Side chains at the interface of a minibinder and a response regulator

The target is a response regulator from Hymenobacter, or possibly one domain of it: MPPLTTVLLVDDDSTTNFLNKLLLTRMGVAEQVLLAENGEQALRTIVQTCSAPAAAPCPQLILLDMNMPVMNGLAFLEAYAQLPRDQQSAIVIIMLTTSLHPLDLGRVQRQPIAGFLSKPLTKEKVTAILAEHFPAPG

The starting design is a minibinder of 90 residues: SYIWFLFEDEDEQEEVEEFFDEHLRRLLSSKNRREFRKFLRQFADVFSDEQLERLRRLYAKVLKNDGAIEEFVREFRRDLRKFVREKRRQ

The predicted pose of the binder on its target:
Amino acid sequence: MPPLTTVLLVDDDSTTNFLNKLLLTRMGVAEQVLLAENGEQALRTIVQTCSAPAAAPCPQLILLDMNMPVMNGLAFLEAYAQLPRDQQSAIVIIMLTTSLHPLDLGRVQRQPIAGFLSKPLTKEKVTAILAEHFPAPG
Amino acid sequence: SYIWFLFEDEDEQEEVEEFFDEHLRRLLSSKNRREFRKFLRQFADVFSDEQLERLRRLYAKVLKNDGAIEEFVREFRRDLRKFVREKRRQ
């Protein structure tokens, strides 16, 4: 019934993670919504769920906070890019940020991400992500 | 408001309130003042200044005594219900 199996939310703000998970749950976006509070947790989750043999569903969508204090979004993307290619190629990564500064956008545009959105995440923004990156067959 | 969307479906309101209660218990038990301020900021356009100040005073009690956690949770749920009632009338 949900269009996705697993979404991973990565944000050091536990309230943002809570509110975004509640939003996605109410919208019925995925069978499972996983949380990570920093880039290190996010990487461990990707390795654990996207490795062969995969015992757990690999995230199809990652919503990644750009401004995390321990491992920021850019640092996470650089480490993510070093993972085996079979752990990367099927994942849509959308960056979330409170500010769309040109210098930050330029630094991230060279990374394997699908796009940027400003915070907060809204129903309209989620609907747009699904329509663009996960269209229904037909 | 983003918060209003979470409560649009009246049949699901109690379930959403329970999610908030659970999150609040974890947040308050941690006694992390920075995370509390970030949380309460999400409600700056939802609650009145008087409601926000009362919640801050209750949080000061929580920092001294875990027994105040349930009082905070009850007052927060009451404030949310007031917000939702006002929105439904509009």

The site centres on a target helix that runs from polar S14, T15 and T16, through hydrophobic F18, L19, L22 and L23, to positively charged R26. A loop just before the helix holds acidic D12 and D13, and another loop contributes P120, L121, T122 and K123. The binder faces this surface with its first three helices.

Every structure and every effect on binding described here is computed rather than measured. Each trial makes one replacement in the incumbent, the best design so far, and is judged against it.

1. F5E puts a glutamate in the binder's first helix, where phenylalanine rests against target L23, M27 and K123 and its backbone hydrogen-bonds to R26. Does this variant outperform the starting design at binding? Yes, it is predicted to, and it becomes the incumbent. E5 lies against target K123 and hydrogen-bonds to its backbone, while binder E8 gains a salt bridge to K123 and binder Y2 reaches target P120. An acid probably suits this lysine-bearing edge better than an aromatic ring does.

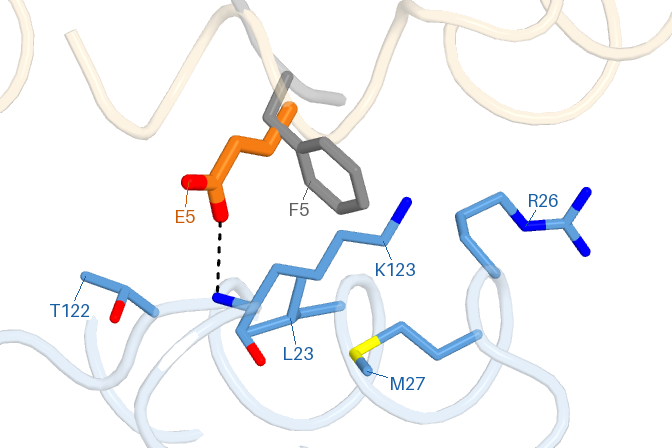
F5E near target L23, R26, M27 and K123, with the old side chain in gray, the new one in orange and target residues in blue. The close-ups each come from a single predicted structure, whose polar contacts are dashed; the text counts only contacts that most of the models share.

2. E8D shortens the binder side chain that forms the salt bridge with target K123. Is this variant going to bind worse? No, it is expected to bind about equally, and the incumbent keeps E8. The aspartate pairs with target R26 as well as K123, so an extra salt bridge in a model need not bring an advantage.

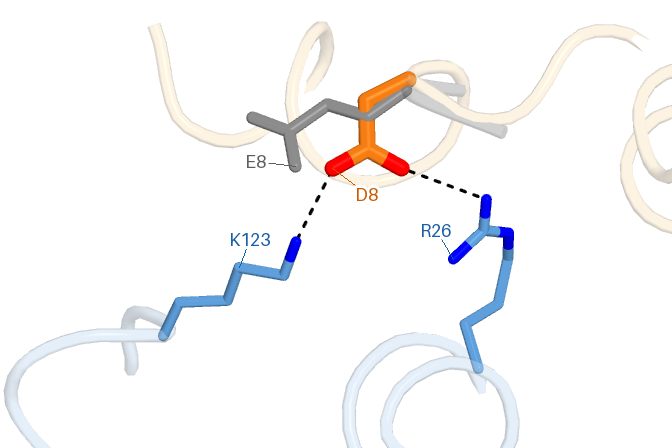
E8D with target R26 and K123.

3. E35K reverses a charge in the binder's third helix, where glutamate hydrogen-bonds to target S14 but sits near the likewise negative D13. Is this version a better binder than the incumbent? No, it is predicted to be a poorer one. The lysine only grazes target S14 and E37. Losing the hydrogen bond may cost more than relieving the repulsion returns.

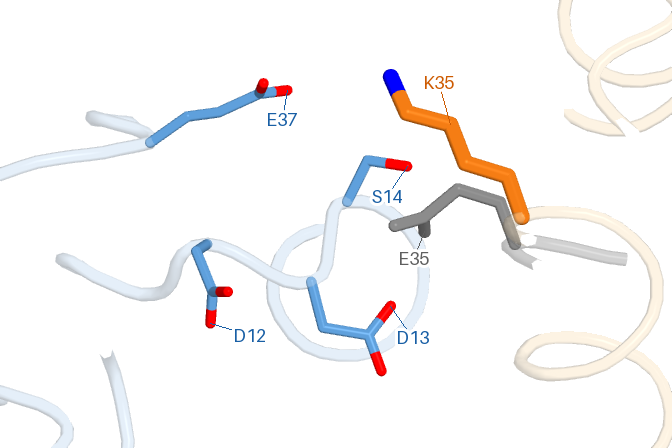
E35K with target D12, D13, S14 and E37.

4. F20W enlarges a ring in the binder's second helix that nestles against target F18, L19 and L22. Does this variant outperform the incumbent? No, it is predicted to underperform by a wide margin. The binder can no longer be placed reliably on the target, so there are no new contacts to read. Tryptophan may simply be too bulky for the space.

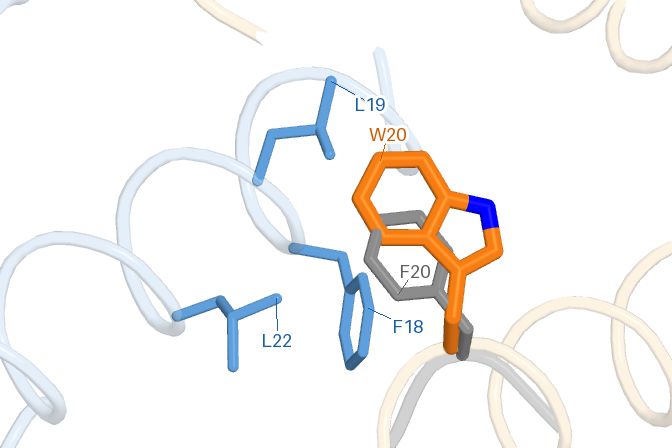
F20W with target F18, L19 and L22.

5. L6V puts a shorter side chain in the binder's first helix, where leucine meets target L22 and L23. Is this variant going to bind worse? Yes, its modelled binding is worse. Valine still touches the same leucines, but with less reach it probably fills the space less snugly, and its branching near the backbone is less favorable in a helix.

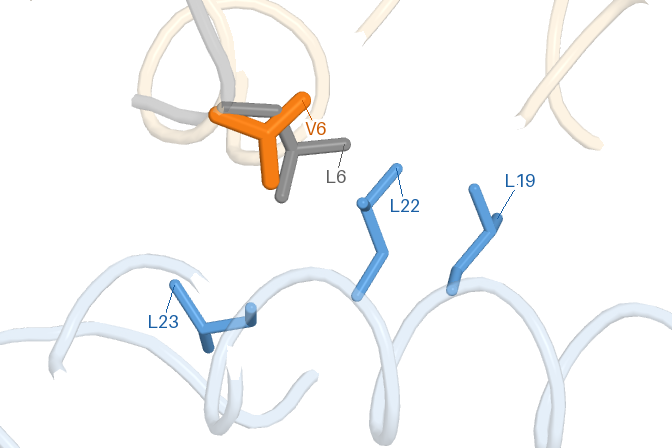
L6V with target L19, L22 and L23.

6. V16F brings an aromatic ring to the binder's second helix, where valine touches target L22 and R26. Is this version the better binder? No, it is computed to be poorer. Phenylalanine keeps the contact with R26 but not with L22, and target K123 loses its packing with binder E5 and its salt bridge with binder E8. The larger side chain may nudge the binder out of position.

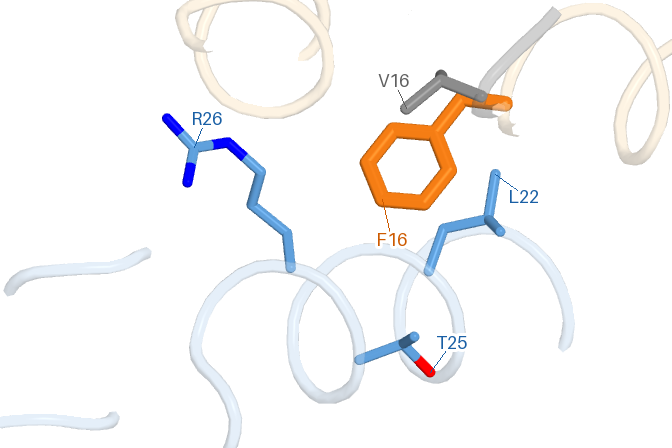
V16F with target L22, T25 and R26.

7. H23I exchanges a histidine in the binder's second helix that lies against target S14 and F18 and hydrogen-bonds to T15. Does the isoleucine variant outperform the incumbent? No, its predicted binding is far worse, and no dependable arrangement of the complex emerges. Isoleucine offers neither a flat ring nor a side-chain hydrogen bond, and either could matter where the site turns from hydrophobic to polar.

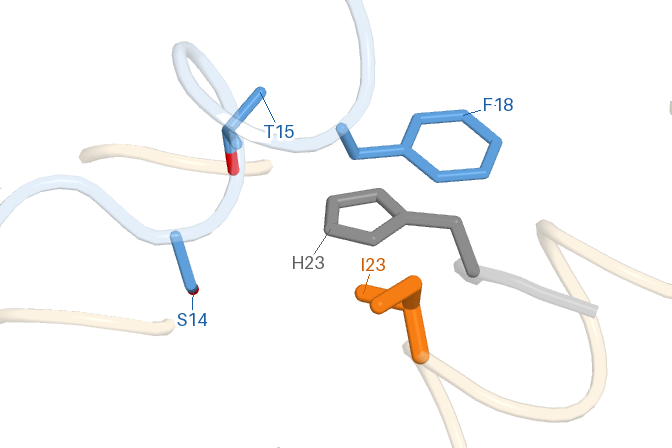
H23I with target S14, T15 and F18.

8. F20R substitutes arginine for the binder phenylalanine that contacts target F18, L19 and L22. Is this variant going to bind worse? Yes, far worse by prediction, with the binder's placement left uncertain. A likely cause is the cost of burying a long, charged side chain among hydrophobic residues that cannot replace the water around it.

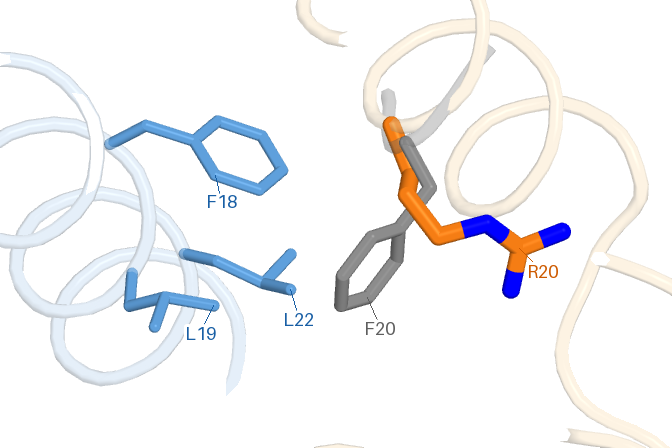
F20R with target F18, L19 and L22.

9. L6A leaves a methyl group where the binder's leucine leans on target L22 and L23. Is this version a better binder than the incumbent? No, it is predicted to be a much poorer one, and the modelled complex is too uncertain to interpret. Leucine, valine and alanine fall in order of size, which suggests that hydrophobic volume matters here, since alanine itself suits a helix well.

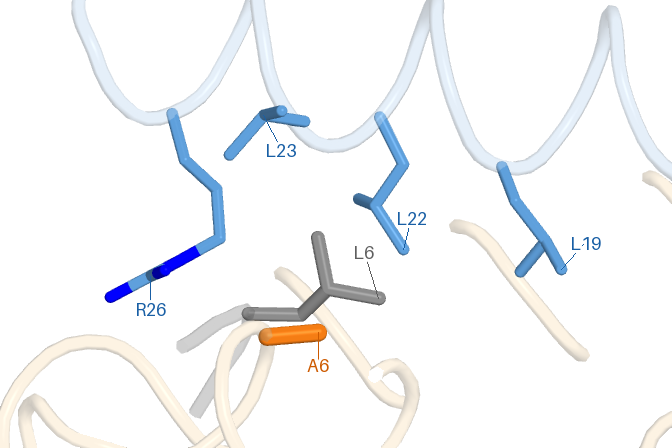
L6A with target L19, L22, L23 and R26.

10. F19E places an acid in the binder's second helix, where phenylalanine lies against target F18 and L22. Does this variant outperform the incumbent? Yes, it does in the prediction, and F19E is carried forward with F5E. Glutamate touches the same target residues, so the contacts do not explain the gain. Perhaps its carbon stem supplies enough packing while its charged tip stays in water, in the general vicinity of target R26.

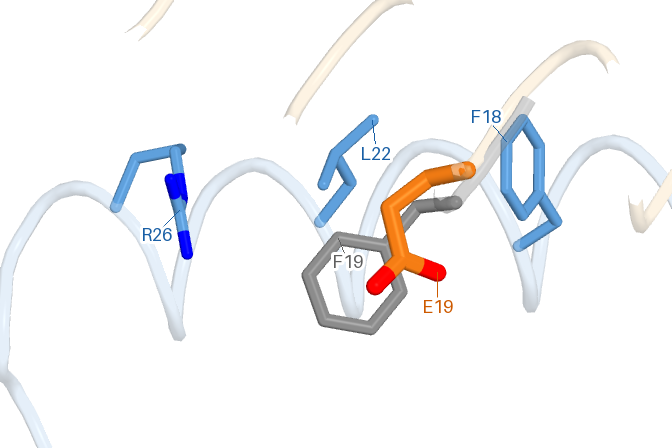
F19E with target F18, L22 and R26.

11. F20M trades the binder's ring against target F18, L19 and L22 for a flexible, sulfur-containing chain. Is this variant going to bind worse? No, it is expected to bind about equally, and the incumbent keeps F20. Methionine retains target F18 and L19, though not L22. Set beside tryptophan and arginine, it suggests that the position needs a hydrophobic side chain of fitting size, aromatic or not.

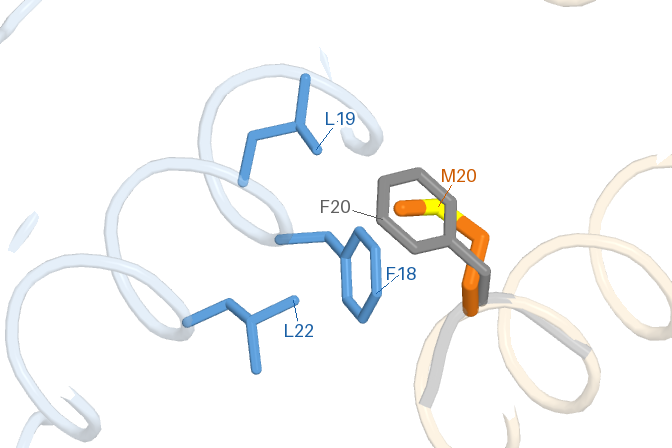
F20M with target F18, L19 and L22.

12. Q42H changes a glutamine in the binder's third helix that hydrogen-bonds to target T16 and touches L19. Is this version a better binder than the incumbent? Yes, it is predicted to be better, and Q42H joins F5E and F19E. Histidine hydrogen-bonds to target D13 and T16 and fits against T15, T16 and L19, while binder Y2 picks up a contact with L19. The ring probably helps by combining polar atoms with a flat packing surface.

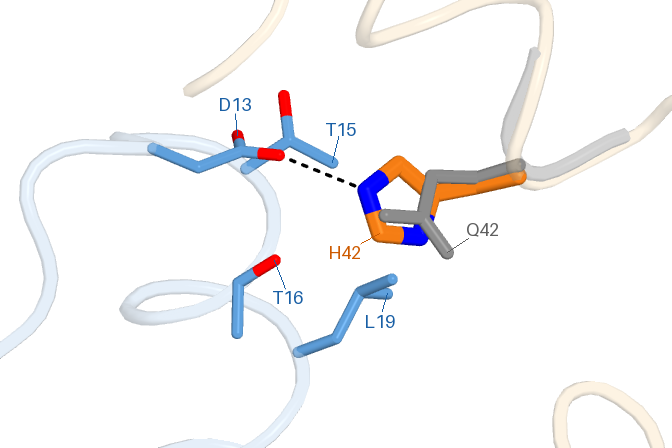
Q42H with target D13, T15, T16 and L19.

13. F39H introduces a histidine about a turn away in the same binder helix, where phenylalanine rests on target T15. Does this variant outperform the incumbent? No, it is computed to underperform badly, and the binder has no trustworthy position on the target. The smaller, more polar ring may cover T15 poorly or unsettle the binder's own packing.

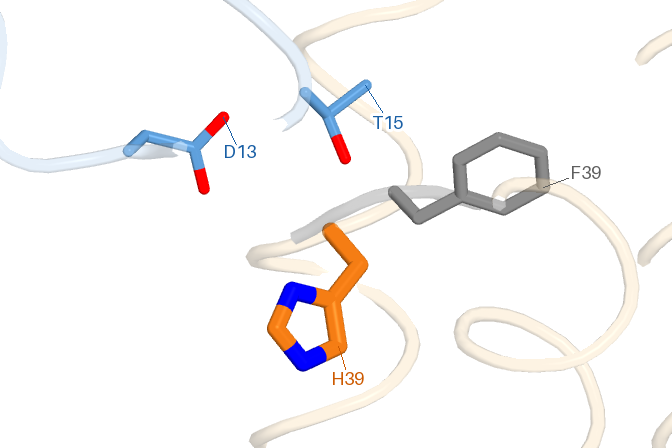
F39H with target D13 and T15.

14. E35Q neutralizes the binder glutamate that hydrogen-bonds to target S14 and sits close to D13. Is this variant going to bind worse? No, the predictions are about level, and E35 stays. Glutamine keeps the bond to S14 and adds hydrogen bonds to the backbone of target D12 and S14, while binder R34 and K38 form salt bridges with D12. These additions bring no evident gain. Given the lysine result, holding on to S14 may matter more than removing the negative charge.

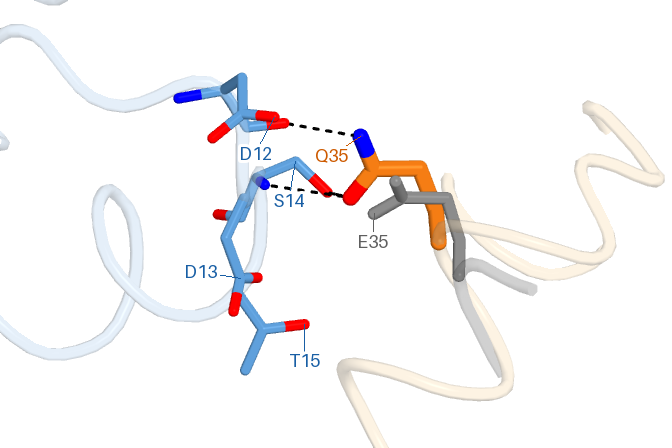
E35Q with target D12, D13, S14 and T15.

15. V16Y puts tyrosine in place of a binder valine that, in the present incumbent, touches target R26. Is this version the better binder? No, it is predicted to be poorer. Tyrosine reaches target L22 as well as R26, and the backbone of binder E5 gains a hydrogen bond to R26. The contacts alone do not account for the loss, but as with phenylalanine, the ring may be too large.

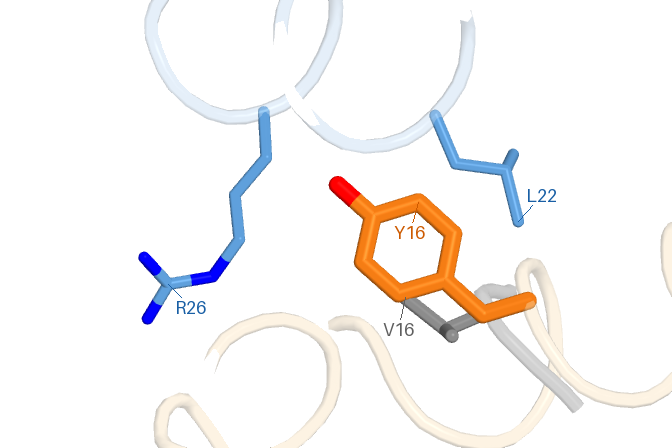
V16Y with target L22 and R26.

16. V16H sets a five-membered, polar ring where the same binder valine meets target R26. Does this variant outperform the incumbent? No, it is expected to underperform, and V16 stays. Histidine contacts target L22 and R26, and the backbone of binder E5 again bonds to R26. Every ring tried here falls short whatever its polarity, which points to size or shape as the likely problem.

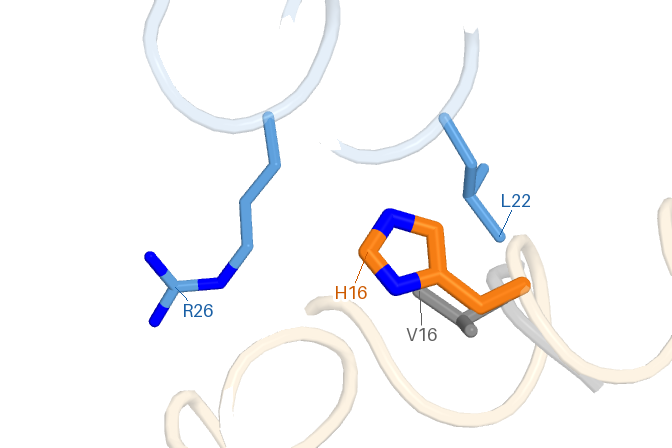
V16H with target L22 and R26.

The best design overall carries F5E, F19E and Q42H. It is predicted to bind far better than the start, and its interface is modelled with confidence.

Its sequence is: SYIWELFEDEDEQEEVEEEFDEHLRRLLSSKNRREFRKFLRHFADVFSDEQLERLRRLYAKVLKNDGAIEEFVREFRRDLRKFVREKRRQ

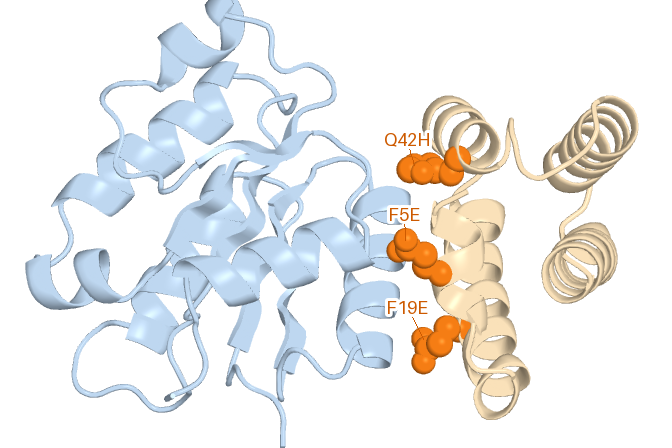
The whole final complex, with the target in pale blue, the binder in pale orange and the side chains changed by F5E, F19E and Q42H as orange spheres.

What, then, does this target want from a binder? At the centre, the predictions favor well-fitted hydrophobic side chains against target F18, L19, L22 and L23: leucine at binder position 6, and phenylalanine or methionine at 20. Toward the polar end, around target D13 to T16, they favor hydrogen-bonding histidines at binder positions 23 and 42, phenylalanine at 39, and glutamate or glutamine at 35 to bond with target S14. Near target K123 and R26, they favor glutamate at binder position 5, either acid at 8 and a compact valine at 16. Glutamate is also preferred to phenylalanine at binder position 19, despite its hydrophobic neighbors.

The predictions argue against shrinking binder L6, putting tryptophan or arginine at 20, placing a ring at 16, or using isoleucine at 23, lysine at 35 or histidine at 39. They also caution against judging a replacement by added contacts alone, since a variant can touch more of the target and have no better computed binding.